Our target is a DUF86 domain-containing protein from Spirosomataceae.

Here is its sequence: MSENKSRDLLPLLVMLESVEKILLYAKGFQTAKDFLWAEDQLRFNASLLLLSNVGENAGKISESTRTVYPTFPWKQVRGLRNRIAHDYTGIDFEMVFDIIQNHIPPLKTAIEVIVKEGLGNGFFDKNECEAAQNSLFYRHIDFKRLM

And here is our starting minibinder: SDLTFSEYVQAAMLSKNPDVRQLGAEVFSRGLKKLFILLGLYDGDDDEEVTKEELKAFFEEMRQKLKAALQ

The predicted pose of the binder on its target:
């Protein structure tokens, strides 16, 4: 059993891929209403699921990684999996759009910093990163920013 | 030029100055926590209540703090 590298790289890359897709799907929208209604809510609903996926994968991150990166908001990001949707009294689609426009870009940067630093100091396995770079499941990640 | 909150946070996280990077990370973490408390999504045991007005003021205060730190 190999124990010398953290196994948290792939959950972080899933989070990063999800974030890249959210930003792609929201690109060019000026208002929350336009984003909500585009393509019969396809982009909005896909983005909600991707936000939940970010939270789920943040929940997979081990204590050892969270201890190394304690200023990253692990608890808050895990909260995304609680789904932003479905309260008949208050899906706040304007707040969802605000999260995407104003808080997802810094989240992307924070994840990229962790991945880049962990690859640079051997905390994460560079071979796993290379395998992910060749996978279609991570095609939206800018791997140049991680090196 | 004058940047948005999001743009200042990102610039701070990528700064060559480690104190500025730390400030950027802390502002991001605190901002996300306050937003999630407002939205009812925060999964912690903190009793903090946050209004939209308080969140707006916090983001503007932090935007100015990051702007000053990056100059």
């Amino acid at each position: 059993m190999s124990e010398n590298k953290s196994r948290d790289l792939l959950p972080l890359l899933v989070m990063l891929e999800s974030v890249e897709k959210i930003l792609l799907y929201a690109k060019g929208f000026q208002t929350a209403k336009d984003f909500l209604w585009a393509e019969d809510q396809l982009r909005f609903n896909a983005s909600l699921l991707l936000l939940s996926n970010v939270g789920e994968n943040a929940g997979k991150i081990s204590e050892s990684t969270r201890t190394v990166y304690p200023t990253f908001p692990w608890k808050q990001v895990r909260g995304l999996r609680n789904r932003i949707a479905h309260d008949y009294t208050g899906i706040d689609f304007e707040m969802v759009f605000d999260i995407i426009q104003n808080h997802i870009p810094p989240l992307k940067t924070a994840i990229e910093v962790i991945v880049k630093e962990g690859l640079g100091n051997g905390f994460f396995d560079k071979n796993e990163c290379e395998a992910a770079q060749n996978s279609l499941f991570y095609r939206h990640i800018d791997f140049k920013r991680l090196m | 030029s004058d940047l948005t909150f999001s743009e200042y946070v990102q610039a701070a996280m990528l700064s060559k100055n480690p104190d500025v990077r730390q400030l950027g990370a802390e502002v991001f973490s605190r901002g996300l926590k306050k937003l999630f408390i407002l939205l009812g999504l925060y999964d912690g045991d903190d009793d903090e209540e946050v209004t939209k007005e308080e969140l707006k003021a916090f983001f503007e205060e932090m935007r100015q703090k990051l702007k000053a730190a990056l100059q």

Everything we say about structures and binding comes from computational prediction, not from measurement.

The first mutant carries S6N and G44D. If these substitutions go into the binder, binding is predicted to weaken. The binder's S6, in helix 1, hydrogen-bonds to the backbone of target N102 and rests against P106, while its loop residue G44 only grazes target K75. The mutant cannot be placed reliably, so we cannot say which change hurts. The start remains our working design, the one we build on and compare against.

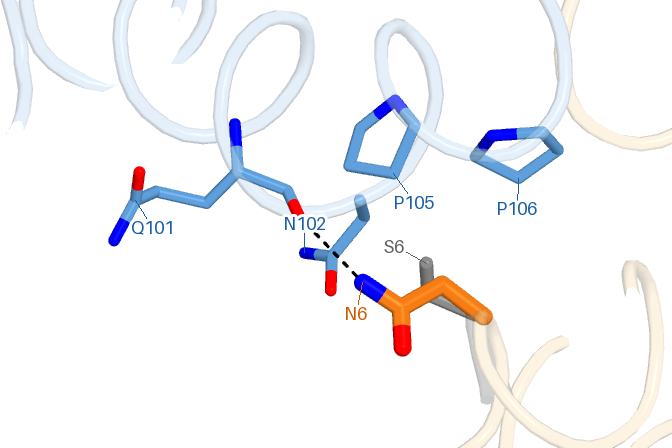
S6N, with the old side chain in gray, the new one in orange, and target Q101, N102, P105 and P106 in blue. Throughout, dashed lines are the polar contacts of just the one model drawn; the text counts only contacts that most of the models share.

With Q10K and F36Y, the complex is expected to form less readily. Binder Q10 lies over target P105 and P106 and hydrogen-bonds to T109, and F36, in helix 2, meets target Q76 and L80. A new charge or hydroxyl could disturb either site, but we have no dependable mutant structure to check.

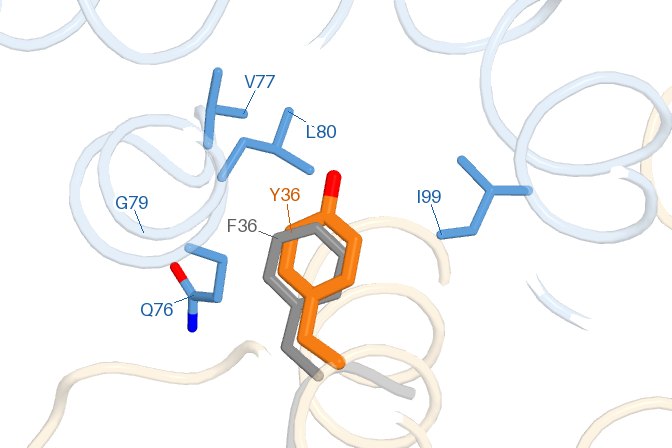
F36Y beside target Q76, G79, L80 and I99.

Now F5Y and L35A in the binder: together they greatly strengthen predicted binding. Position 5 stays at the fringe of the interface. At 35, leucine touches target I99 and H103, while alanine here keeps just H103. Elsewhere on helix 2, A25 and L38 gain contact with target T71 and M95. Perhaps a smaller side chain lets that helix settle closer, though we cannot separate the two substitutions. Both enter the working design.

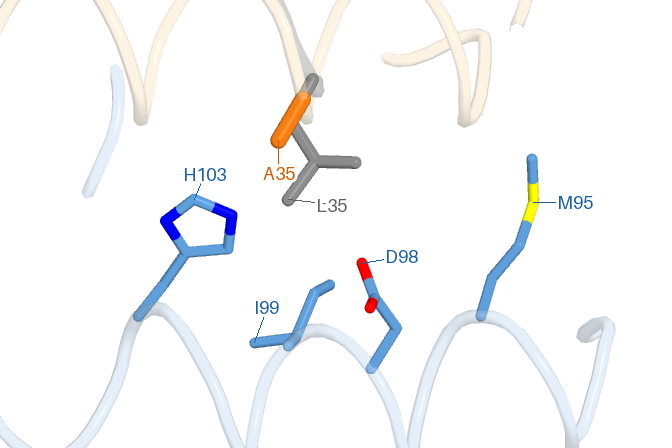
L35A with target M95, D98, I99 and H103.

For F36M, compared with that new working design, the computed outcome is a gain. The phenylalanine contacts target Q76, L80 and I99; the methionine lies against G79 and L80. The backbone of binder L41 also gains a hydrogen bond to target N82, and binder K52 a salt bridge to target D92. A flexible, nonpolar chain probably fits here better than a rigid ring. We carry F36M forward.

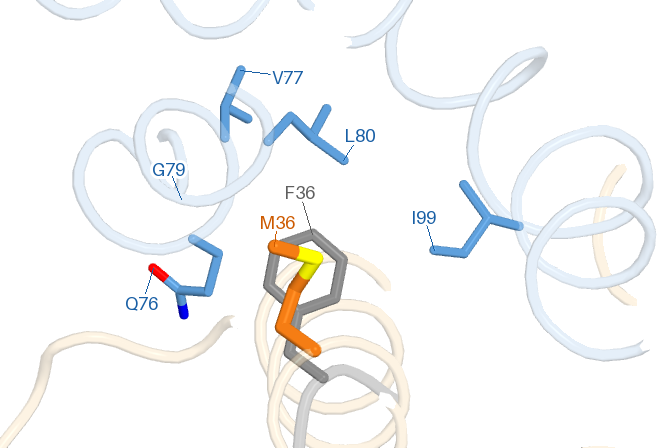
F36M among target Q76, G79, L80 and I99.

If we introduce Q22H and L38R, we expect weaker binding. Position 22 hardly reaches target T71 either way. Arginine at 38 still touches target M95, but the binder's L41 hydrogen bond and the salt bridge from K52 to target D92 disappear. A charged group may be a poor partner for that greasy methionine.

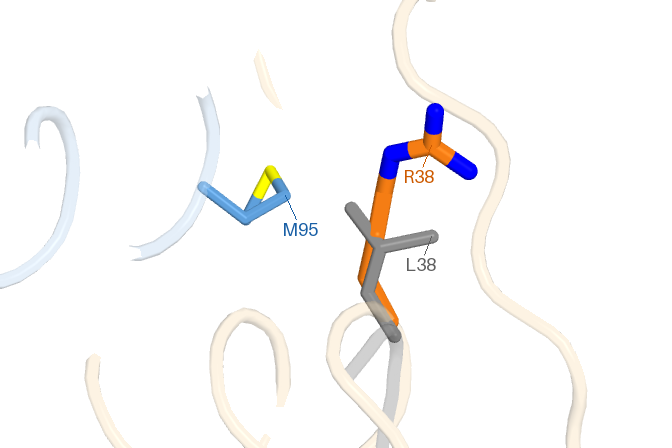
L38R next to target M95.

Upon Q10E and F28V, the modelled complex forms far less readily. Binder F28 normally sits among target P73, P106 and L107, and Q10 hydrogen-bonds to target T109. Valine would plausibly leave that nonpolar hollow underfilled, but with two changes and no trustworthy arrangement of the complex, that remains an inference.

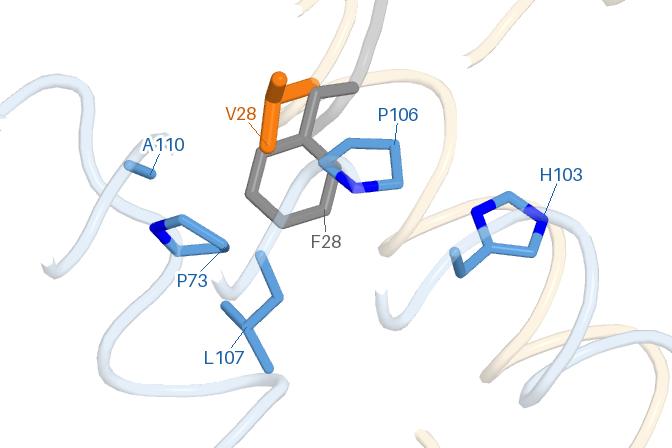
F28V amid target P73, P106, L107 and A110.

Take S29Y with G44Y: this pair sharply weakens predicted binding. Position 29 keeps its contact with target P73, and Y44 leans on target K75, which glycine only brushed. Meanwhile, in binder helix 3, L55 loses target M95 and F59 loses target D98. The added bulk may tilt the binder off those sites.

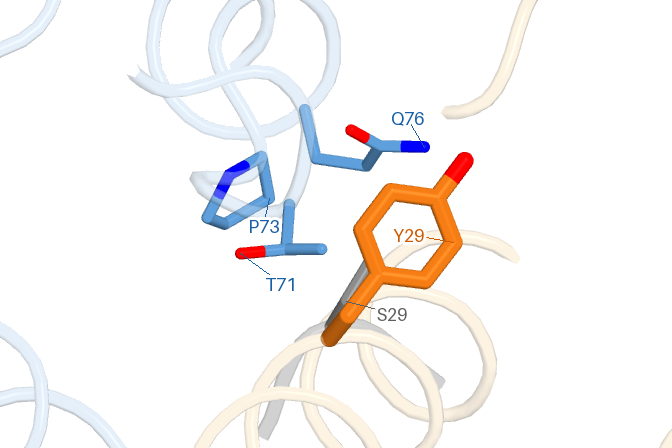
S29Y near target T71, P73 and Q76.

For M13V alone, the predicted result is a large loss. The methionine, in helix 1, spans target P106, T109 and A110, whereas valine reaches only T109. Binder Y5 and S6 also lose contact with target N102 and P106, respectively. Valine is short, branches close to the backbone and is less comfortable in helices, so it probably anchors this one poorly.

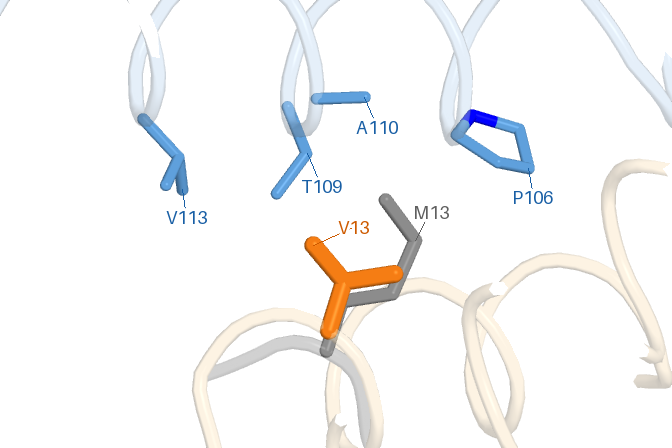
M13V facing target P106, T109, A110 and V113.

If the binder takes on L32Y and D43Q, its computed binding weakens. Tyrosine keeps the leucine's contacts with target P73, Q76 and H103 and adds V77, while loop position 43 loses its faint touch on target N82. Other contacts appear too, but binder Y5 and S6 come away from target N102. A larger residue may win contacts locally at a cost elsewhere.

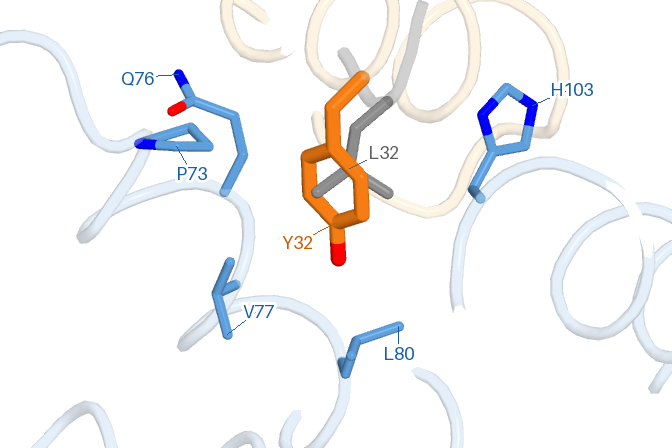
L32Y with target P73, Q76, V77 and H103.

With Q10V and L38F, the partners are predicted to associate less readily. Valine still covers target P105 and P106, but its side chain cannot make the glutamine's hydrogen bond to T109. F38 stays on target M95, yet binder L41 loses its hydrogen bond and K52 its salt bridge to target D92. Losing these polar links may explain the decline.

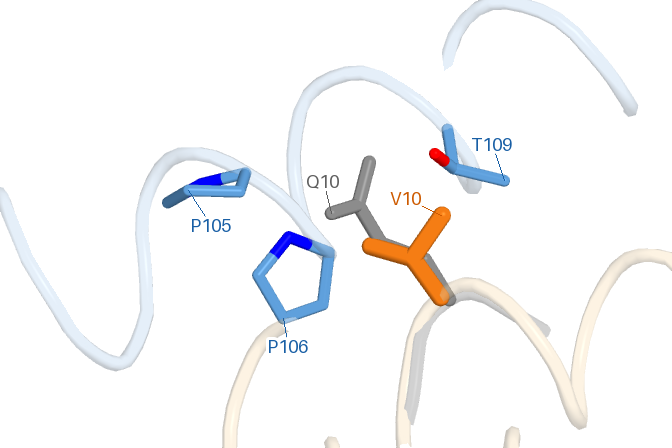
Q10V over target P105, P106 and T109.

Next, Y5L and Y42E in the binder: they weaken modelled binding. Leucine gives up the contact Y5 has with target N102. In the loop, Y42 lies against target K75 and Q76; glutamate keeps only Q76, although it adds a hydrogen bond there. Binder K52 and L55 also leave target M95, and the salt bridge to target D92 breaks. The gains apparently do not cover these losses.

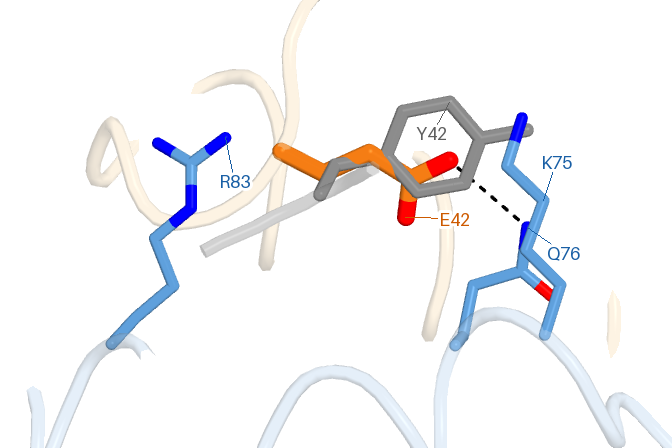
Y42E beside target K75, Q76 and R83.

Against the working design, V9L with F28Y comes out as a large predicted loss. Position 9 stays on target P106. Y28 keeps the phenylalanine's contacts and even hydrogen-bonds to the backbone of target H103 and L107, so the local contacts do not explain the result. Binder Y5, L55 and F59 all lose contacts, hinting that the larger side chains shift the overall fit.

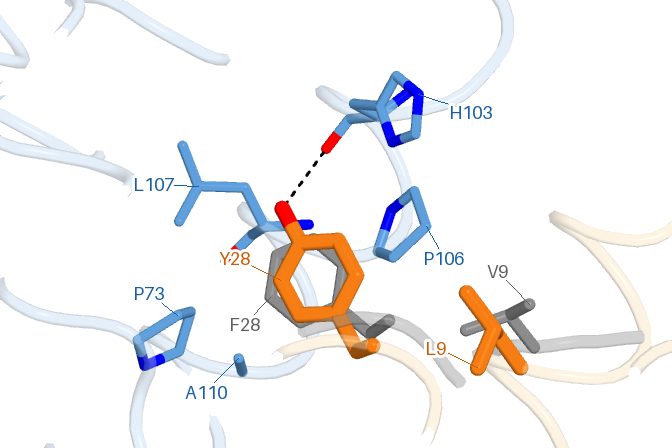
F28Y and V9L with target P73, H103, P106 and L107.

If S6L and K52H are introduced, binding is expected to weaken greatly. The small S6 fits against target N102 and P106, and K52, in helix 3, pairs with the acidic target residues D92 and E94. Leucine may crowd the first site, and the shorter, mostly neutral histidine is unlikely to sustain those salt bridges. No reliable placement emerges to confirm either idea.

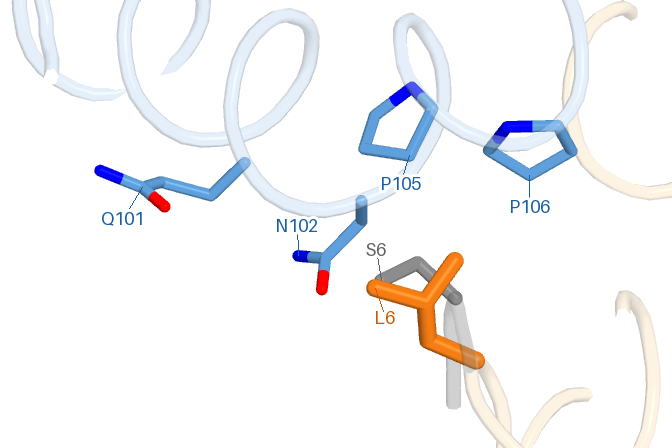
S6L near target Q101, N102, P105 and P106.

Upon L14F and F59H, the complex is predicted to form less readily. F14 extends from target T109 to V113 and R145. H59 gains a hydrogen bond to target H103 but drops the phenylalanine's contact with D98. Binder L41 loses its bond to target N82, and L55 slips off target M95, which may outweigh the additions.

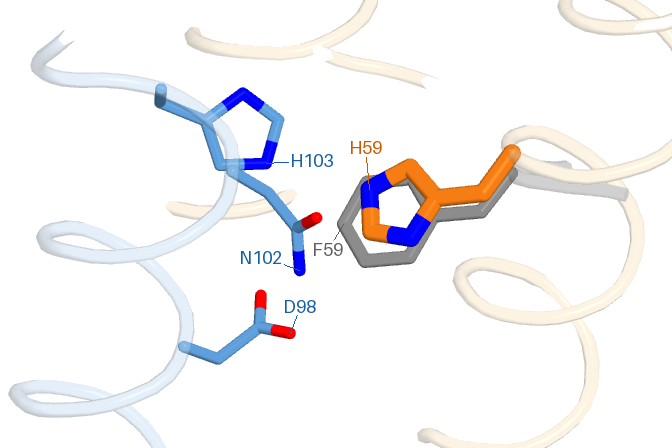
F59H facing target D98, N102 and H103.

Now V9W and S29M in the binder: they greatly weaken computed binding. Both original residues are compact, and each rests on a target proline, V9 on P106 and S29 on P73. Larger side chains could hold the two helices away from the surface, but the mutant's position is too uncertain to show it.

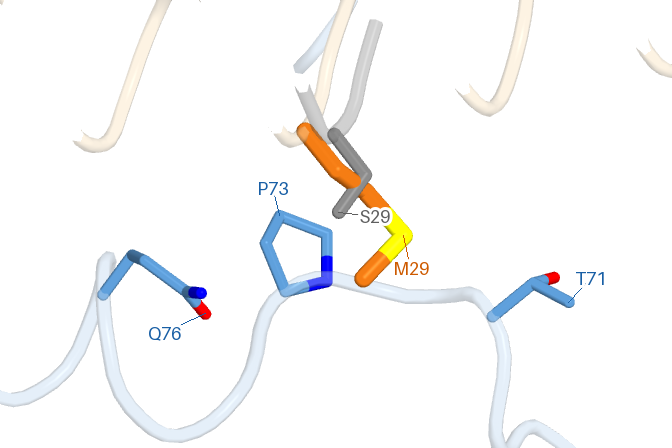
S29M near target T71, P73 and Q76.

For M13L with F59K, the predicted outcome against the working design is a gain. Leucine gives up target A110 but, unlike valine, holds both P106 and T109, and binder F28 now reaches target A110. Lysine at 59 loses target H103, keeps N102, and turns a simple contact with D98 into a salt bridge. Matching that negative charge is a plausible benefit, though neither substitution is tested alone. Both join the working design.

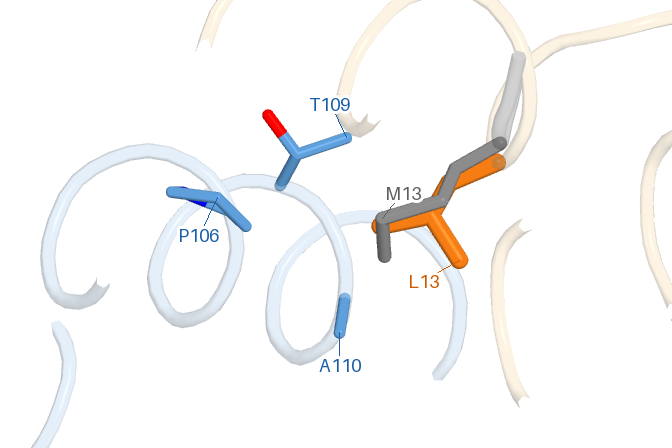
M13L facing target P106, T109 and A110.

If we put V9T and L38W into this design, we expect binding to weaken. Threonine still meets target P106, but brings a hydroxyl to a nonpolar contact. Tryptophan keeps target M95 and extends to D98. Although some contacts appear elsewhere, binder S29 and D43 lose their hydrogen bonds to target Q76 and N82. The big ring may displace helix 2 and the loop after it.

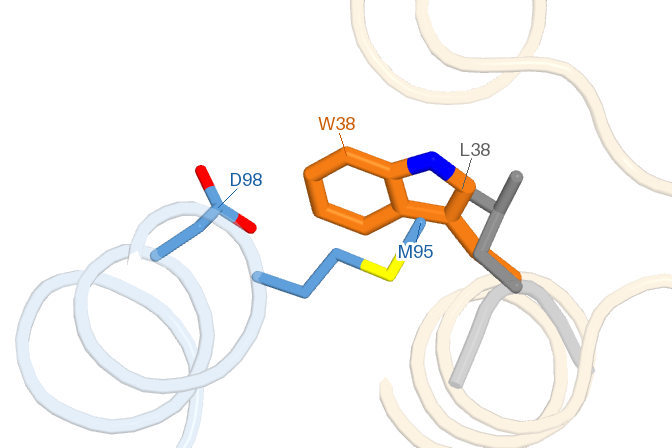
L38W beside target M95 and D98.

Upon L32V and K52Y, the modelled complex forms far less readily. Valine retains target P73 and H103 but no longer reaches Q76. Tyrosine stays on target M95 and trades the salt bridge with D92 for a hydrogen bond. Binder S29 also loses its bond to target Q76, and M36 leaves target G79. Both the shorter reach and the missing charge could contribute.

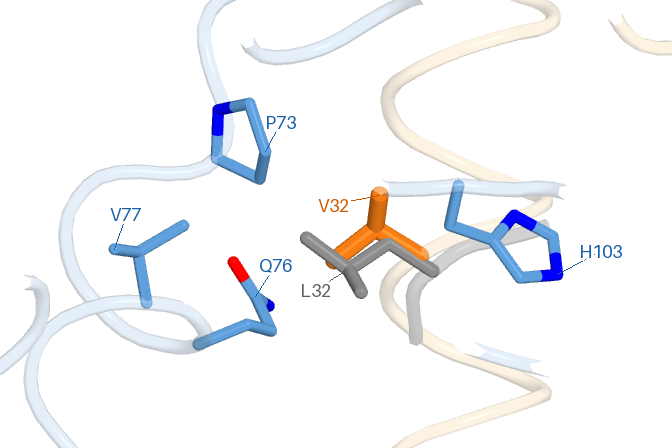
L32V with target P73, Q76, V77 and H103.

Take G31A and A35V: they leave predicted binding about as it is. Position 31 only skims target H103 either way, and valine at 35 touches target I99 and H103, as alanine does in the working design. Contacts gained elsewhere seem to balance those lost. There appears to be room for a little more bulk here, but we keep the working design unchanged.

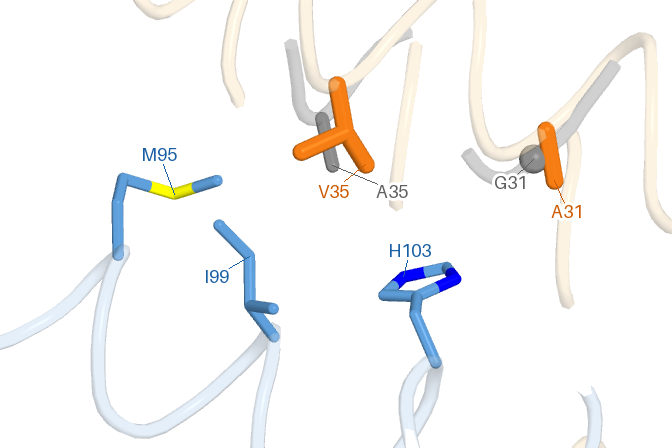
A35V and G31A near target M95, I99 and H103.

Our best design overall therefore carries F5Y, M13L, L35A, F36M and F59K. It is predicted to bind far better than the start, and its interface is modelled with confidence.

Here is its sequence: SDLTYSEYVQAALLSKNPDVRQLGAEVFSRGLKKAMILLGLYDGDDDEEVTKEELKAFKEEMRQKLKAALQ

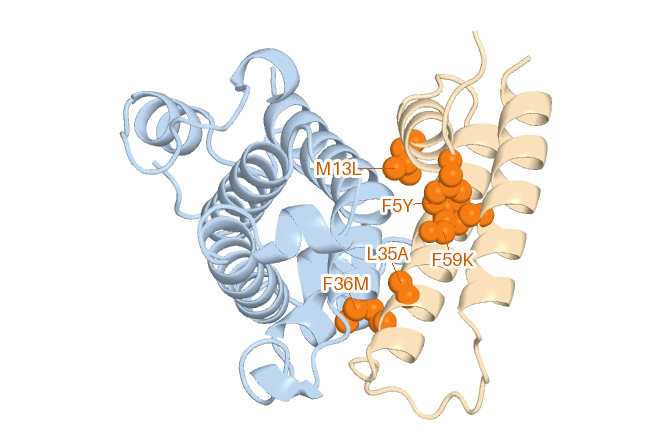
The whole final complex, with the target in pale blue, the binder in pale orange, and the side chains that differ from the start as orange spheres.

So what does this target want from a binder? The predictions favor a closely fitted, mostly nonpolar center. On binder helix 2, that means phenylalanine at 28 among target P73, P106 and L107, leucine at 32 reaching target Q76, a small alanine or valine at 35, and leucines at 38 and 39 on target M95. Our clearest evidence comes from single substitutions: flexible methionine is preferred to phenylalanine at 36, and methionine to valine at 13. Leucine also serves at 13, probably because it still spans target P106 and T109.

Around that center, the predictions favor compact binder residues at 6, 9 and 29, glutamine at 10 to hydrogen-bond with target T109, and lysines at 52 and 59 facing the acidic target residues D92 and D98.

They argue against extra bulk at 6, 9 and 29, against either valine or tyrosine at 28 and 32, and against a charged or aromatic residue at 38. These warnings rest on paired substitutions, so each is tentative. And a new local contact is not enough: several mutants gain one, lose others across the interface, and end up with weaker predicted binding.